# A minibinder on the sheet of a BRCT domain-containing protein

The surface covered by this binder belonged to a BRCT domain-containing protein from Ktedonobacteraceae. Its strands displayed valine, tryptophan and tyrosine side chains, bordered by glutamates, arginines and the amino terminus of the chain. A helical minibinder of 93 residues lay across them.

Target sequence: MSSGLVLYSSHDLTREELREVILQSGGALKPEVDEEEPGGLIDGKAHLWVSHVPCYDGVASDNEEELARLEQAKALIGGEFQTWLYIRLGREPGTQRLAVRFAYTCCQRWPCVVESEEPELFSCQDIERLFQEDGAFTGYGL

Starting binder sequence: HKLPKEEVIKEAKEAMKQLAAAIKQIGKIGYSAFREYDKEVSKKLKDLFSQLSNEDIEELLKIADKQYYREPEFRDEIKEIAEEVLEEKEAAQ

At the outset, the binder's first helix set Ile23 and Ile26 against target Tyr86, with Ile26 also reaching target Trp84. Its second helix added Tyr31 and Phe34 to the sheet, while Ser32 hydrogen-bonded to target Glu66 and Arg69. Its acidic fourth helix ran past target Arg88 and Arg91.

Every structure described here, and every gain or loss in binding, was a computational estimate rather than a measurement. A script chose the changes, and each design was built on and compared with the best so far, called the reference.

## Asp38Lys and Glu77Ser

The variant with Asp38Lys and Glu77Ser was predicted to bind the target far worse. In the reference, binder Asp38 on the second helix had grazed target Met1, and Glu77 on the fourth had rested against target Ser2. The changes made the surface facing the target's amino terminus more positive, but no reliable complex emerged to show what went wrong. The starting design remained the reference.

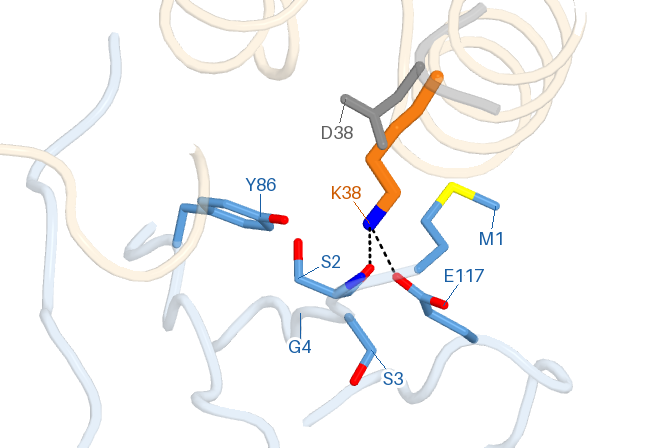
Asp38Lys is shown with the old side chain in gray, the new in orange, and target residues including Met1, Ser2, Tyr86 and Glu117 in blue. In every panel, a dashed line is a polar contact in that particular model; the description keeps to bonds found in a majority of the models.

## Ile23Phe, Gln25Tyr and Gly30Arg

With Ile23Phe, Gln25Tyr and Gly30Arg, recognition of the target was expected to deteriorate sharply. Binder Ile23 had leaned on target Tyr86, whereas Gln25 had only brushed target Tyr56, and the loop residue Gly30 target Val59 and Glu66. Every replacement added bulk, so crowding was plausible, although the variant could not be placed with confidence. The changes were dropped.

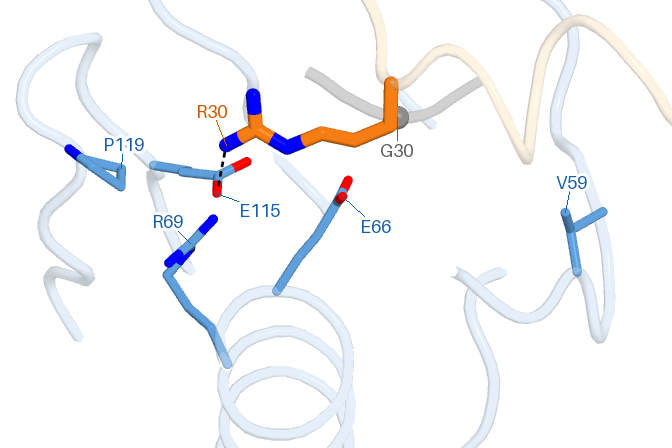
Gly30Arg is shown with target Val59, Glu66, Arg69 and Glu115.

## Lys24Val, Asp38Leu and Asp76Leu

When Lys24Val, Asp38Leu and Asp76Leu were tried, modelled binding dropped steeply. Binder Lys24 and Asp38 had made only glancing contacts, but Asp76 had hydrogen-bonded to target His47, which a leucine side chain cannot do. Without a dependable structure, the effects of these three nonpolar replacements could not be separated, and the reference stood.

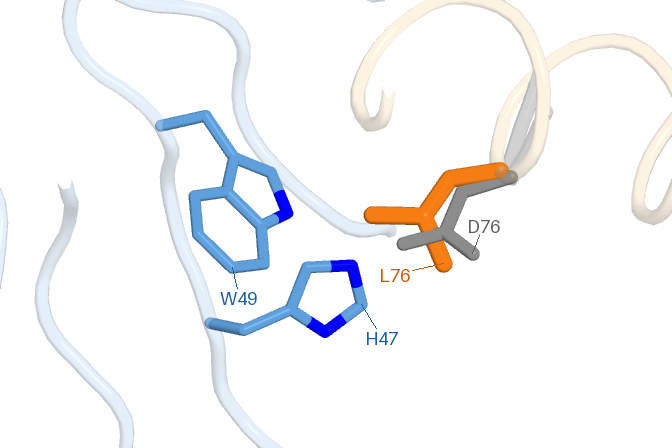
Asp76Leu is overlaid on the reference pose beside target His47 and Trp49.

## Tyr31Phe, Asp38Lys and Glu77Ser

After the binder underwent Tyr31Phe, Asp38Lys and Glu77Ser, its complex was predicted to form more readily. Binder Tyr31 had hydrogen-bonded to the backbone of target Gly4. Phenylalanine gave up that bond, kept the contacts with target Val6, Glu66 and Glu115, and also reached Leu5, Tyr86 and Glu117. Binder Lys38 lay along target Met1, hydrogen-bonded to Tyr86 and the Ser2 backbone, and formed a salt bridge with Glu117. Binder Ser77 made no lasting contact, while Met16 and Leu19 closed on target Met1.

Only Tyr31Phe distinguished this design from the first variant, so removing the hydroxyl was decisive in this setting. It may have let the ring settle differently and the lysine find its partners. All three changes entered the new reference.

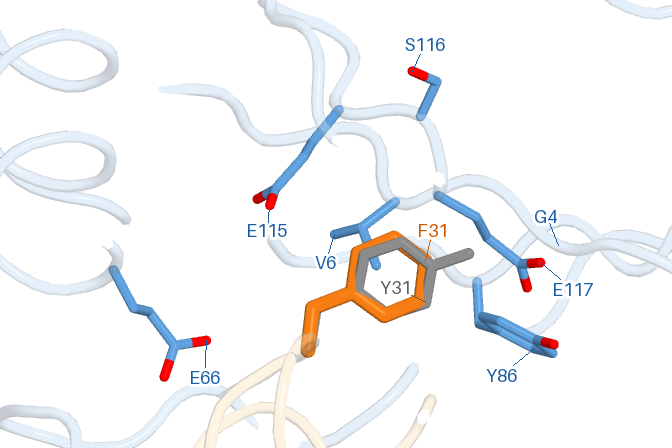
Tyr31Phe is shown among target Gly4, Val6, Tyr86, Glu115 and Glu117.

## Glu73Gln

Making Glu73Gln in this binder sent predicted binding down. Glu73, on the fourth helix, had formed a salt bridge with target Arg88. Glutamine stayed against the arginine, bonded to it through the backbone and gained a hydrogen bond to target Ser51. These neutral bonds apparently did not repay the lost charge pairing, and glutamate was retained.

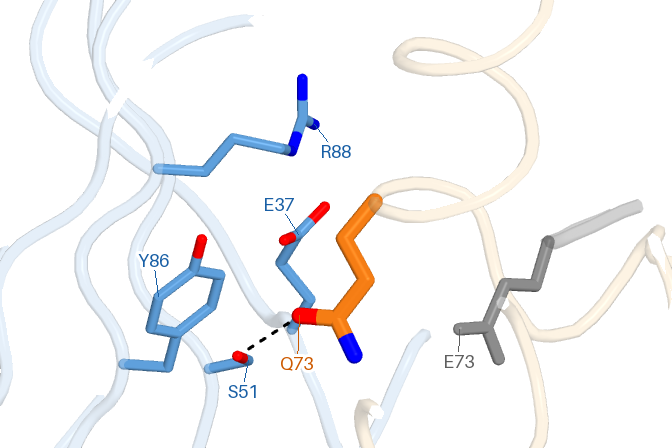
Glu73Gln is shown with target Glu37, Ser51 and Arg88, the old binder overlaid on the new pose.

## Phe31Trp, Phe34Met and Glu73Asp

Once Phe31Trp, Phe34Met and Glu73Asp were introduced, the computed interaction weakened greatly. Both binder phenylalanines had touched target Tyr86. Tryptophan may have been too large, methionine lacked a flat ring, and aspartate shortened the reach toward target Arg88. No trustworthy complex was available to distinguish these possibilities, and none of the changes was kept.

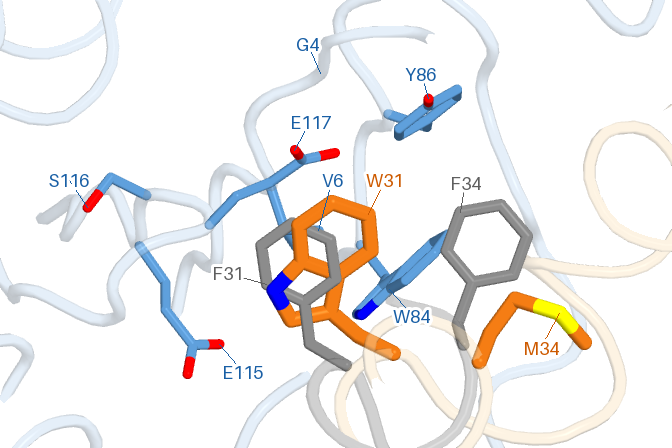
Phe31Trp and Phe34Met are shown with target Val6, Trp84, Tyr86 and Glu115.

## Ile26Tyr and Ile29Met

The Ile26Tyr and Ile29Met variant bound far worse, according to the prediction. Binder Ile26 had nestled against target Trp84 and Tyr86, while Ile29 had skimmed the target loop from Val59 to Ser61. A long, polar-tipped ring perhaps could not fit where the compact Ile26 had, but the variant's placement was uncertain and the methionine could have contributed. The reference was unchanged.

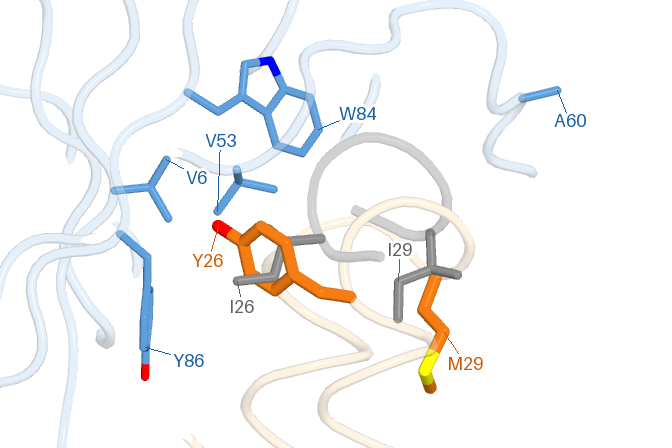
Ile26Tyr and Ile29Met are shown with target Val53, Ala60, Trp84 and Tyr86.

## Lys28Met

With Lys28Met, recognition was expected to deteriorate severely. Like the lysine, the methionine lay against target Tyr56 and kept a main-chain hydrogen bond with target Ala60. Elsewhere, binder Met16 left target Met1 as binder Ser77 approached it. These contacts did not explain so large a loss, though the missing positive charge may have mattered on an acidic target. Lysine stayed.

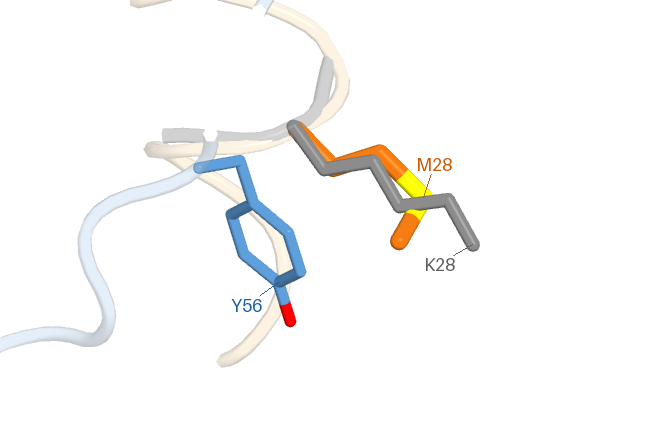
Lys28Met is shown beside target Tyr56.

## Ile29Glu and Phe31Lys

Ile29Glu and Phe31Lys were tried together, and modelled binding fell a long way. Binder Phe31 had sat among target Leu5, Val6 and Tyr86, where a lysine would probably pay heavily for shedding water. Binder Glu29 might also have repelled target Glu66. The design had no convincing bound arrangement and was set aside.

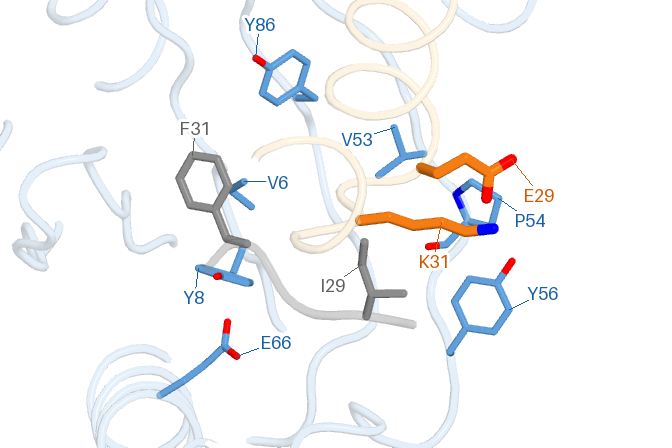
Phe31Lys and Ile29Glu are overlaid on the reference pose with target Val6, Tyr56, Glu66 and Tyr86.

## Ile26Ala and Ser42Lys

After Ile26Ala and Ser42Lys, the complex was predicted to form much less readily. Alanine removed most of the side chain that had covered target Trp84 and Tyr86, and lysine replaced a small serine next to target Met1. Lost nonpolar contact was a reasonable inference, but no firm structure supported it and neither change was isolated. Both were discarded.

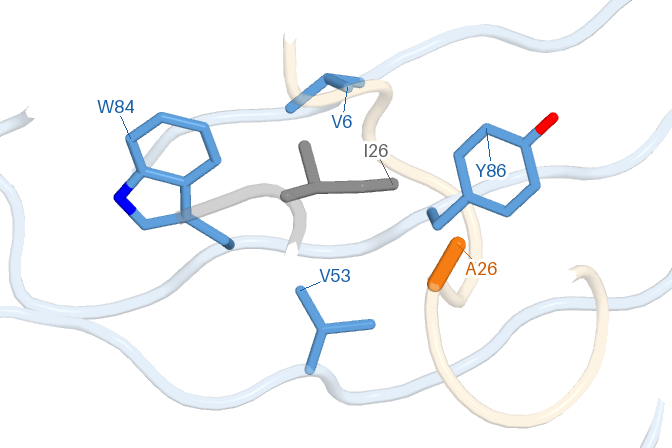
Ile26Ala is overlaid on the reference pose with target Val6, Val53, Trp84 and Tyr86.

## Lys24Leu and Glu80Asp

Making Lys24Leu and Glu80Asp sent predicted binding far down. Binder Lys24 had formed a salt bridge with target Glu36, and binder Glu80 had paired with target Arg91 while bonding to the backbone of Met1 and Ser2. Now Leu24 merely brushed target Pro54 and Tyr56, and Asp80 hardly reached target Ser2, Arg91 and Tyr140. Loosening both helices at once probably caused the loss, and the reference stood.

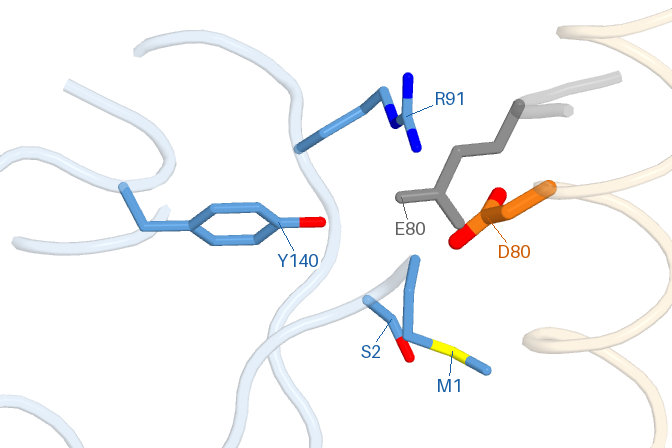
Glu80Asp is shown with target Met1, Ser2, Arg91 and Tyr140.

## Leu19Arg, Ile26Pro and Asp76Ala

Once Leu19Arg, Ile26Pro and Asp76Ala were introduced, the computed interaction weakened drastically. Binder Leu19 had met target Met1, Ile26 had covered target Trp84 and Tyr86, and Asp76 had only grazed target His47. Proline lacks the amide hydrogen that a helix uses and may have distorted the first helix, although no credible complex was obtained to check this. The changes were rejected.

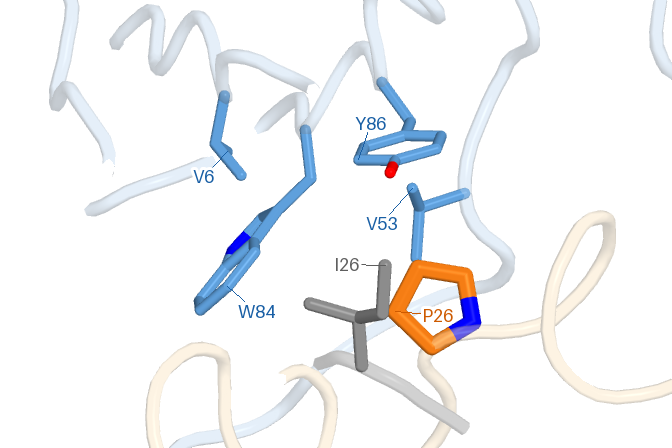
Ile26Pro is shown with target Val6, Val53, Trp84 and Tyr86.

## Ile29Thr and Glu80Asp

The Ile29Thr and Glu80Asp variant was predicted to bind better. Binder Thr29, like the isoleucine, only skimmed target Val59, Ala60, Ser61 and Glu66. This time binder Asp80 kept the salt bridge with target Arg91 and the bond to the Met1 backbone, and exchanged the bond to Ser2 for one to Tyr140. The shorter acid could evidently engage this site in a suitable background, though the contacts revealed no role for threonine. This design became the reference.

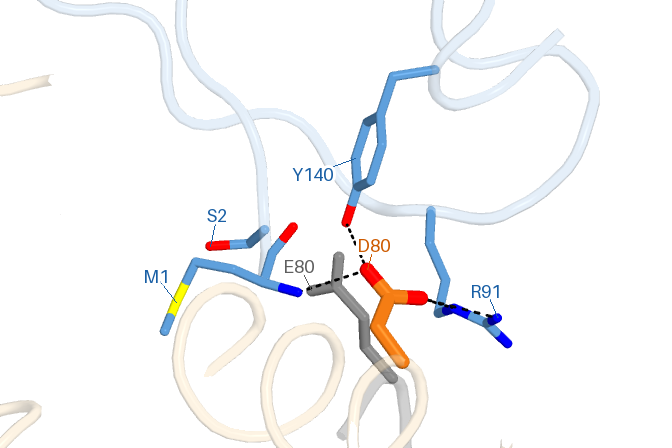
Glu80Asp is shown with target Met1, Ser2, Arg91 and Tyr140, the old binder overlaid on the new pose.

## Phe31Lys

With Phe31Lys alone, recognition was expected to deteriorate greatly. The binder lost the ring that had lain against target Leu5, Val6 and Tyr86, and could no longer be positioned reliably. Although target Glu115 and Glu117 were close, the site appeared to need nonpolar surface more than a complementary charge. Phenylalanine was retained.

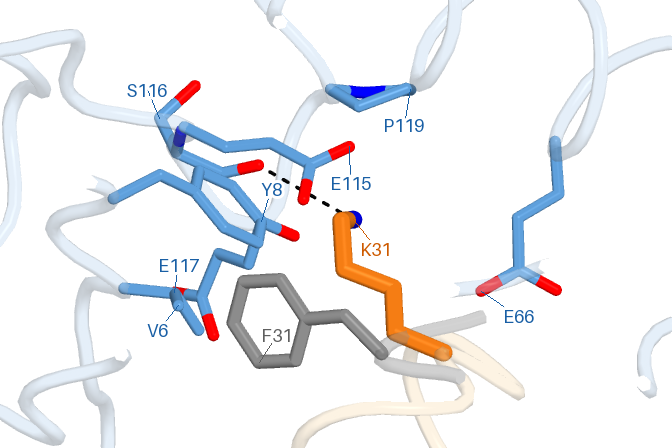
Phe31Lys is shown with target Val6, Tyr8, Glu66, Glu115 and Glu117.

## Lys28Leu and Lys38Leu

When Lys28Leu and Lys38Leu were tried, modelled binding plunged. Binder Lys28 had rested on target Tyr56, and Lys38 had engaged target Glu117 and the Ser2 backbone. Leucine offered hydrocarbon but no charged, hydrogen-bonding tip. Either replacement could have been responsible, and the bound geometry was unresolved. Both lysines stayed.

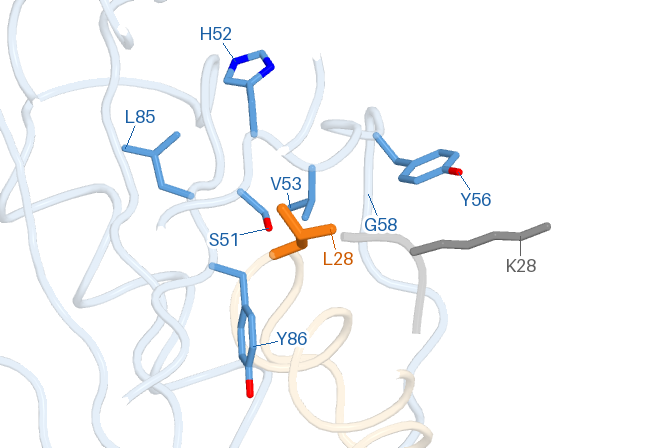
Lys28Leu is overlaid on the reference pose with target Val53, Tyr56, Gly58 and Tyr86.

## Lys24Leu

After the binder underwent Lys24Leu, its complex was predicted to form more readily. The salt bridge with target Glu36 gave way to nonpolar contact with the ring of target Pro54, a suitable partner for leucine, and the change was carried forward.

This design differed only by Ile29Thr from the much poorer one combining Lys24Leu and Glu80Asp. Threonine therefore made the difference in that background, perhaps by altering how the first helix sat, since its own contacts offered no explanation.

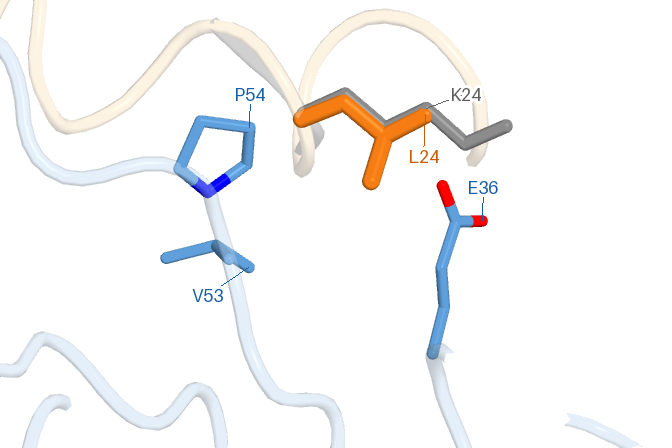
Lys24Leu is shown with target Glu36, Val53 and Pro54.

## Pro72Thr and Glu83Trp

Making Pro72Thr and Glu83Trp lowered predicted binding. Binder Pro72 had rested on target His47, whereas threonine touched target Trp49 and hydrogen-bonded to Arg88. Binder Trp83 lay against target Arg91 but could not reproduce the glutamate's salt bridge. Losing that pairing, or the rigidity of proline, may have outweighed the new contacts. Neither change was kept.

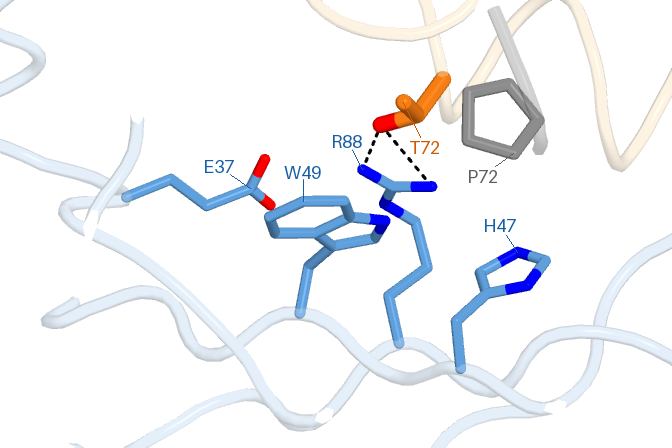
Pro72Thr is shown with target Glu37, His47, Trp49 and Arg88.

## The resulting binder

The best design was the one obtained by adding Lys24Leu alone, which also carried Ile29Thr, Tyr31Phe, Asp38Lys, Glu77Ser and Glu80Asp. It was predicted to bind far better than the start, with a confidently modelled interface.

Final binder sequence: HKLPKEEVIKEAKEAMKQLAAAILQIGKTGFSAFREYKKEVSKKLKDLFSQLSNEDIEELLKIADKQYYREPEFRDSIKDIAEEVLEEKEAAQ

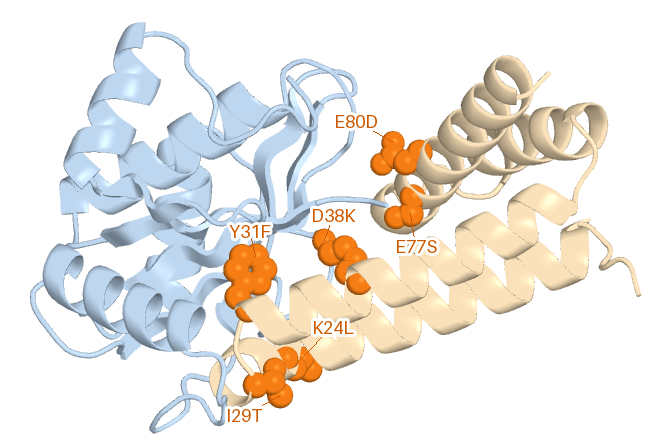
The whole final complex is shown with the target in pale blue, the binder in pale orange, and side chains that differ from the start as orange spheres.

## What this target asked of a binder

The predictions favored a closely fitted nonpolar center, with binder Ile23, Ile26, Phe31 and Phe34 gathered around target Tyr86. The evidence was clearest at position 31, where phenylalanine outperformed tyrosine and lysine in direct comparisons. Designs that reshaped the other three also fared badly, though always with accompanying changes.

Around that center, they favored matched polar groups: binder Lys38 facing target Glu117, Glu73 facing target Arg88, and acids at binder positions 80 and 83 facing target Arg91. Binder Lys28 was preferred to methionine beside target Tyr56. Binder Ser32 and Arg35 bonded to target Glu66 and Glu115, respectively, but were never varied.

The predictions argued against placing charge or proline in the center, resizing its side chains, or neutralizing binder positions 28 and 73. At the edge, leucine at binder position 24 was favored against target Pro54, but only in the design that also had Thr29.